# Side-chain swaps in a minibinder for a FlgD Ig-like domain

The starting design is a helical minibinder of 93 residues, modelled against the strands and loops of a FlgD Ig-like domain-containing protein from Gemmatimonadales.

Target sequence: MVLRWSAWALVLALGALWPGSAEAQAPDTAPVSPAPPRSRKLGTLGQNYPNPFKPETFIPFTIDDCNGPGGHRVVSLRVYNVLAQLVATPVLHGADKPLASLRLSCGEYLGFWDGRVSKSRRAAAAGVYVYELVVDGERSSRKMFMAK

Starting binder: DEEYYDYFDEDFMERMAQVFESYKQGKISEKEFVKRYSEAYQKYYGEDDDDYDDDDDDDDDEPSDPERIIEFSKIQREFYIEFLRKKKKKKLQ

Folding the sequences together gives this model.
């Protein structure tokens, strides 16, 4: 009878890892049912198209979380150069209204930029631009590329 | 990505990427970053065409907020840094 085999081999196989593995649950760091992140966004800014563009581009965006049907948000869409200088205010496609504090209901929308500096109406230079959606003060931004 | 790089002056791209790399490495302060970033942009895309007709006296361009410049630079950072990475990779080939 080989009793020594089972006695110590079983002890080593069972005991060494149990406590550490259980404590690795450190589930004290497990997320509480997290408060909804600030990422419940009032608006979503899409990728412009075409990109690169010359001279015109469309800027898709959505307005969300309107507290039921008929709710409205105050919406701005702005184009900046890389020095954060305002270059243009795109229009709402189809309505030809500047997206400057415009009241919009929830839904899908399309901004349009003709590639001109709003103040001077000169063509904007080729380069990188940032477009920024502002919905009731909540900002989101993406980059786009103007072709020569 | 290479389609986008063809629209830009290569020396400009290299200068911008060097400014971003220096800031990432902690070699320059945030204030120095904003200065060098703005200077590089202005050199290649700034007042070279300083024939602006300002008879309107419209001097109300809001001064750029350094915090906004930093914010917008973050959106672009990887574009410039990836340019250097791809340029170095081409040299190795």
């Amino acid at each position: 009878m080989v009793l020594r085999w089972s006695a110590w081999a079983l002890v080593l196989a069972l005991g060494a890892l149990w406590p550490g593995s259980a404590e690795a649950q450190a589930p004290d760091t497990a997320p509480v049912s997290p408060a909804p992140p600030r990422s419940r966004k009032l608006g979503t800014l899409g990728q412009n198209y075409p990109n690169p563009f010359k001279p015109e581009t469309f800027i898709p965006f959505t307005i969300d979380d309107c507290n039921g049907p008929g709710g409205h948000r105050v919406v701005s869409l702005r184009v900046y150069n890389v020095l954060a200088q305002l270059v243009a205010t795109p229009v709402l496609h189809g309505a030809d209204k500047p997206l400057a504090s415009l009241r919009l209901s929830c839904g899908e929308y399309l901004g349009f930029w003709d590639g001109r500096v709003s103040k001077s109406r000169r063509a904007a230079a080729a380069g990188v631009y940032v477009y920024e959606l502002v919905v009731d003060g909540e900002r989101s931004s993406r980059k786009m590329f103007m072709a020569k | 990505d290479e389609e986008y790089y063809d629209y830009f002056d290569e020396d400009f791209m290299e200068r911008m990427a060097q400014v971003f790399e220096s800031y990432k490495q902690g070699k320059i302060s945030e204030k120095e970053f904003v200065k060098r970033y703005s200077e590089a942009y202005q050199k290649y895309y700034g007042e070279d065409d300083d024939d602006y007709d300002d008879d309107d006296d419209d001097d109300d361009d809001e001064p750029s907020d350094p915090e906004r410049i930093i914010e917008f630079s973050k959106i672009q950072r990887e574009f410039y840094i990836e340019f250097l990475r791809k340029k170095k990779k081409k040299k190795l080939q």

The binder's first helix rests on target Pro52, Phe145 and Ala147. Its third helix covers Val82 and Leu83 in a target loop, while its fourth lies across strands bearing target Tyr80, Val128 and Val130. All structures and effects here are computed predictions, with no binding measured. Each step makes one or more swaps in the template, the best design so far.

1. Is p.Phe8Leu an upgrade? No, it is a predicted downgrade. Binder Phe8, in the loop after the first helix, lies against target Gly127, Val128 and Phe145. With leucine, the binder cannot be placed reliably, which suggests that this patch prefers a broad aromatic ring.

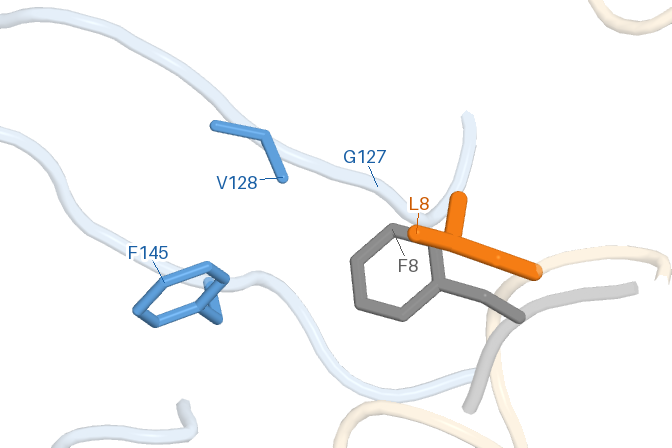
The p.Phe8Leu swap, with the old side chain in gray, the new one in orange, and target Gly127, Val128 and Phe145 in blue. Each close-up shows one of several predicted models, with close polar atoms joined by dashes; some don't hold up in repeat predictions, and the text doesn't count them.

2. What does p.Ile69Val do to binding? It is predicted to impair it. Ile69, on the binder's fourth helix, touches target Leu83, and the valine variant has no dependable placement. Valine is just one carbon smaller, so that extra reach may matter.

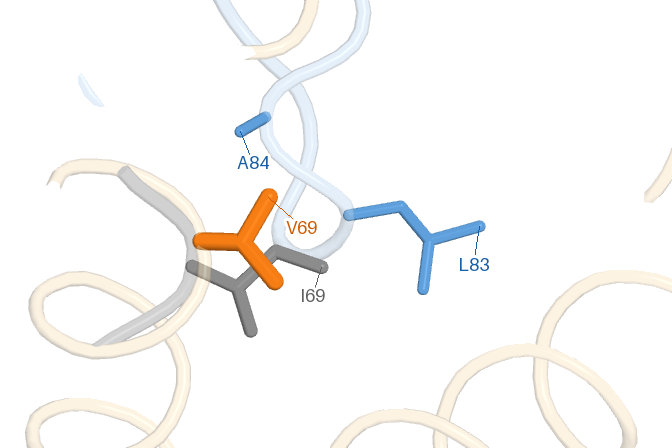
The p.Ile69Val swap beside target Leu83 and Ala84.

3. Does p.Tyr41Glu weaken or strengthen binding? It greatly weakens predicted binding. Tyr41, on the binder's third helix, covers target Val82 and Leu83, and with glutamate the binding mode becomes uncertain. A likely reason is that a charged group makes a poor cover for these greasy side chains.

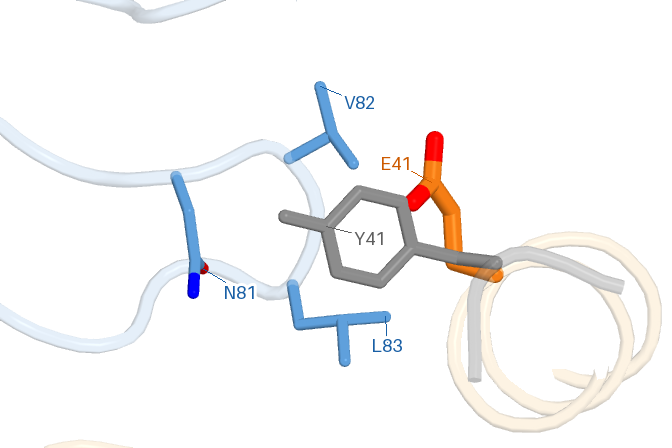
The p.Tyr41Glu swap beside target Asn81, Val82 and Leu83.

4. Is p.Glu2Asp/p.Tyr4Ile/p.Glu21Leu/p.Tyr52Phe an upgrade or a downgrade? A predicted upgrade, and all four swaps enter the template. In the first helix, binder Ile4 keeps tyrosine's partners, target Pro52 and Phe145. Phe52, in the binder's long loop, now grazes target Val117 and Lys119, while binder positions 2 and 21 make no lasting contact before or after. These contacts do not reveal which swap helps.

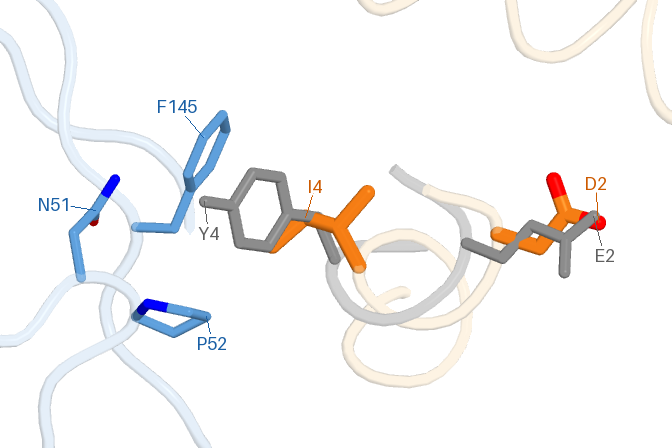
The p.Tyr4Ile and p.Glu2Asp swaps, with target Asn51, Pro52 and Phe145.

5. Does p.Ile4Tyr/p.Tyr41Glu/p.Asp51Gln/p.Glu62Phe reduce the binder's hold? Yes, the predicted hold is sharply reduced. In the template, binder Ile4 meets target Pro52 and Phe145, and binder Tyr41 covers target Asn81 through Leu83. From the binder's loop, Asp51 forms a salt bridge with target Arg122 and Glu62 brushes target Gln85. The variant has no reliable placement. Glutamate at 41 was damaging alone and may be enough to explain this, though the other swaps could contribute.

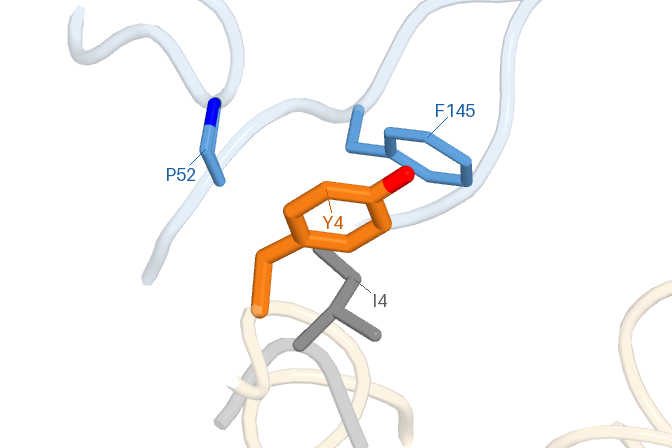
The p.Ile4Tyr swap beside target Pro52 and Phe145.

6. Is p.Tyr37Arg/p.Asp53Glu an upgrade? No, it is a large predicted downgrade. Tyr37, on the binder's third helix, touches target Val82 and Leu83 and hydrogen-bonds to the Val82 backbone, whereas arginine keeps only Leu83. Binder loop position 53 loses a faint contact with target Lys119. The whole binder shifts, gaining some contacts but taking its Ile69 off target Leu83. A charge beside this hydrophobic loop is a plausible cause, although neither swap is tested alone.

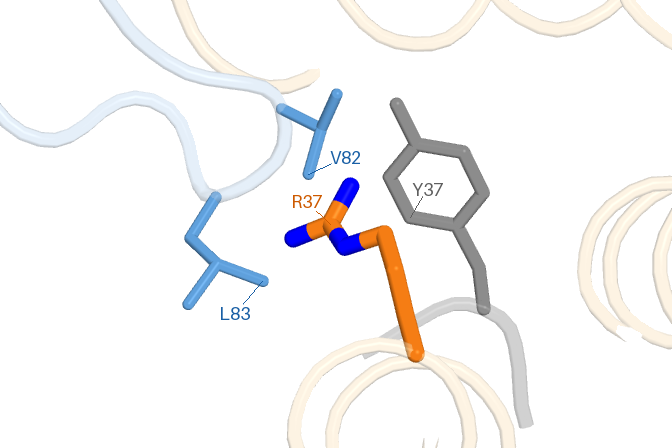
The p.Tyr37Arg swap beside target Val82 and Leu83.

7. What does p.Tyr7Gln/p.Gln42Tyr do to binding? It greatly enhances predicted binding, and both swaps join the template. In the first helix, binder Gln7 gives up target Pro52, keeps Ala147 and hydrogen-bonds through its own backbone to target Lys148. In the third, binder Tyr42 retains target Leu83 and adds a hydrogen bond to Gln85. Nearby, binder Ser38, Tyr41 and Tyr45 gain interactions with target Leu83, Asn81 and Ala125 respectively, though binder Tyr37 loses its hydrogen bond. A better fit around the target loop may contribute, but the credit cannot be divided between the swaps.

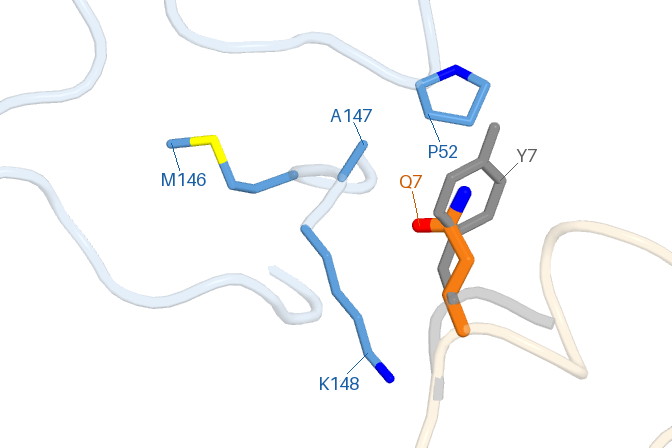
The p.Tyr7Gln swap among target Pro52, Met146, Ala147 and Lys148.

8. Does p.Phe79Tyr weaken or strengthen binding? It strengthens binding in the prediction and is carried forward. This ring on the binder's fourth helix stays on target Val128 but trades Phe145 for Lys143, which also gains a salt bridge to binder Glu78. Binder Glu3 and Gln7 pick up target Pro52 and Phe145 respectively, while binder Phe8 loses some packing and Asp51 its salt bridge. The added hydroxyl may suit the more polar surroundings of the lysine.

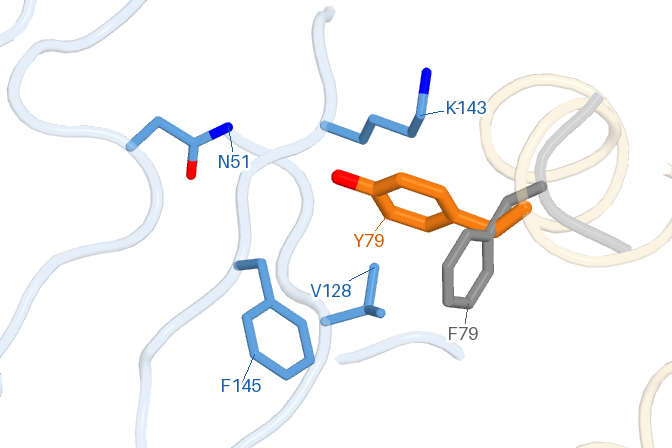
The p.Phe79Tyr swap with target Asn51, Val128, Lys143 and Phe145.

9. Is p.Ile4Arg/p.Asp60Ser an upgrade or a downgrade? A downgrade, as modelled. Binder Arg4 still reaches target Pro52 but loses Phe145, and binder Gln7 loses its hydrogen bond to the backbone of target Lys148. Binder loop position 60 has no stable contact either way, so the loss of hydrophobic packing at position 4 is the likelier cause.

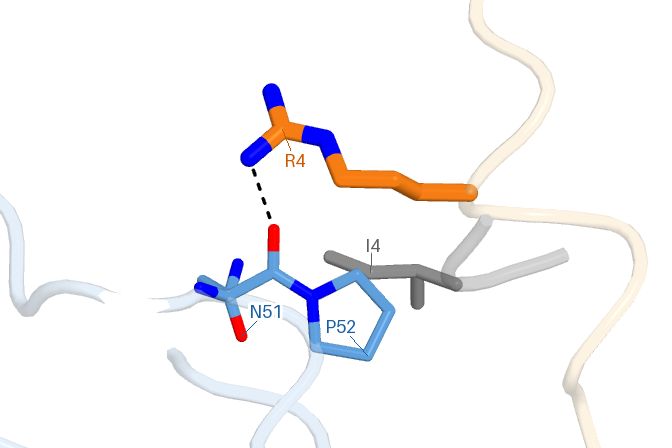
The p.Ile4Arg swap near target Asn51 and Pro52, with the old binder overlaid on the new pose.

10. Does p.Ser64Gly loosen the binder's hold? Yes, the predicted hold is reduced. Ser64, in the loop before the binder's fourth helix, hydrogen-bonds to the backbone of target Leu83 and Ala84. Glycine manages only a backbone bond to Leu83. Losing serine's hydroxyl seems to outweigh a new bond from the backbone of binder Glu62 to target Gln85.

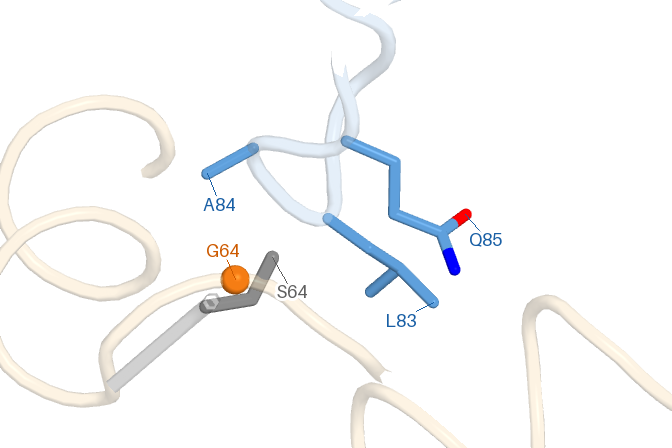
The p.Ser64Gly swap beside target Leu83, Ala84 and Gln85.

11. Is p.Asp1Ser/p.Phe20Tyr an upgrade? No, it is more of a predicted sidegrade, and the template stays. Neither the binder's first residue nor position 20 in its second helix engages the target steadily, before or after.

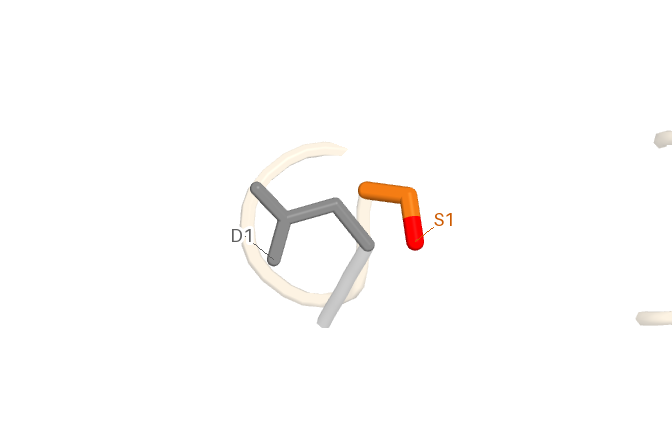
The p.Asp1Ser swap, with no target residue near enough to draw.

12. What does p.Asp61Glu do to binding? It leaves predicted binding about the same and is not kept. The longer acid lets this binder loop residue just reach target Gln85, apparently too lightly to matter.

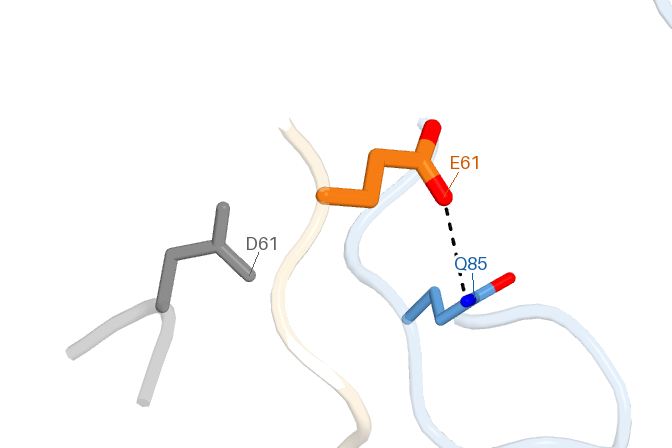
The p.Asp61Glu swap near target Gln85, with the old binder overlaid on the new pose.

13. Does p.Glu3Lys/p.Ser64Pro weaken or strengthen binding? It is predicted to weaken it severely. Position 3 in the binder's first helix loses target Pro52. Binder Pro64 rests against target Ala84 and Gln85 but lacks serine's hydrogen bonds. Proline has neither a hydroxyl nor a backbone NH to donate one, an explanation that fits the glycine result, though Lys3 may share the blame.

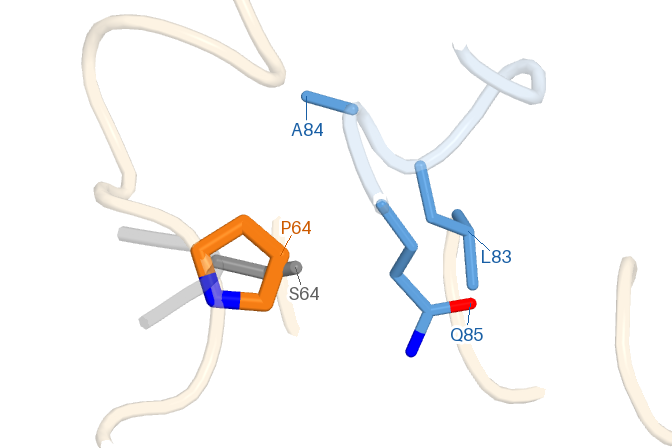
The p.Ser64Pro swap beside target Leu83, Ala84 and Gln85, with the old binder overlaid on the new pose.

14. Is p.Asp51Glu/p.Asp61Glu an upgrade or a downgrade? Neither: the prediction is a sideways move, so the template stands. Both binder loop positions keep their charge and have no persistent target contact. Binder Ser64 loses its bond to target Ala84, suggesting that this particular bond is dispensable.

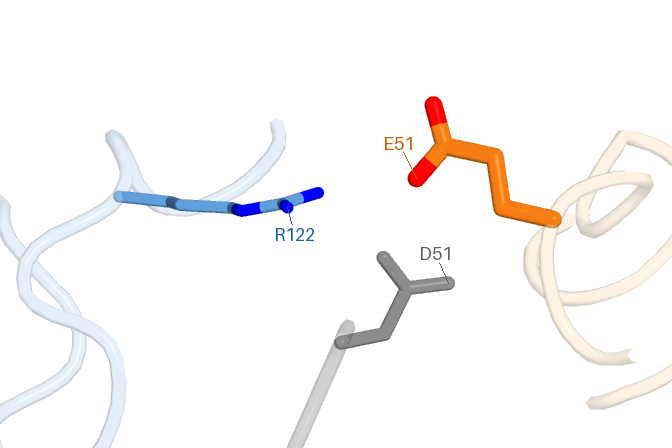
The p.Asp51Glu swap near target Arg122, with the old binder overlaid on the new pose.

15. Does p.Gln7Met reduce the binder's hold? Yes, the modelled hold falls a long way. Binder Met7 keeps target Phe145 and Ala147 and adds Pro52, but glutamine's hydrogen bonds with target Lys148 disappear. Tyrosine lacked them too, so polar pairing appears to count for more here than extra hydrophobic contact.

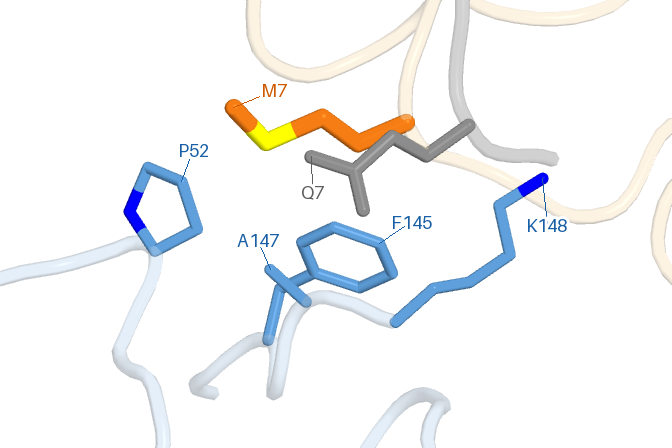
The p.Gln7Met swap among target Pro52, Phe145, Ala147 and Lys148.

The best design is the template from step 8, carrying p.Glu2Asp/p.Tyr4Ile/p.Tyr7Gln/p.Glu21Leu/p.Gln42Tyr/p.Tyr52Phe/p.Phe79Tyr. It is predicted to bind far better than the start, with a confidently modelled interface.

Final binder: DDEIYDQFDEDFMERMAQVFLSYKQGKISEKEFVKRYSEAYYKYYGEDDDDFDDDDDDDDDEPSDPERIIEFSKIQREYYIEFLRKKKKKKLQ

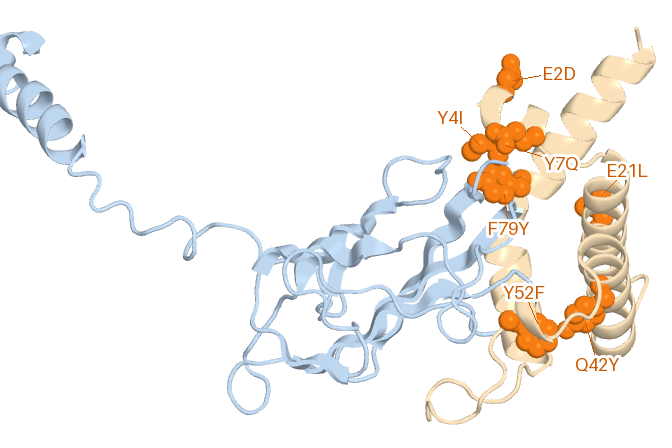
The final complex, with the target in pale blue, the binder in pale orange and side chains that differ from the start as orange spheres.

The predictions favor a binder that surrounds target Val82 and Leu83 with large, uncharged side chains: tyrosines at binder positions 37, 41 and 42, and isoleucine at 69. Around target Pro52 and Phe145, they favor a hydrophobic Ile4 and an aromatic Phe8 on the binder. On the strands, binder Tyr79 is preferred to phenylalanine beside target Val128 and Lys143. Binder Phe72 and Arg68, the latter paired with target Glu132, also sit on the strands but are never varied.

Hydrogen bonds appear to complete the fit, with binder Gln7 engaging target Lys148 and binder Ser64 the backbone of target Leu83. The predictions argue against losing those polar residues, shrinking binder positions 8 or 69, or putting a charge at 41 and probably at 4 or 37. Conservative swaps away from the interface offer little expected gain.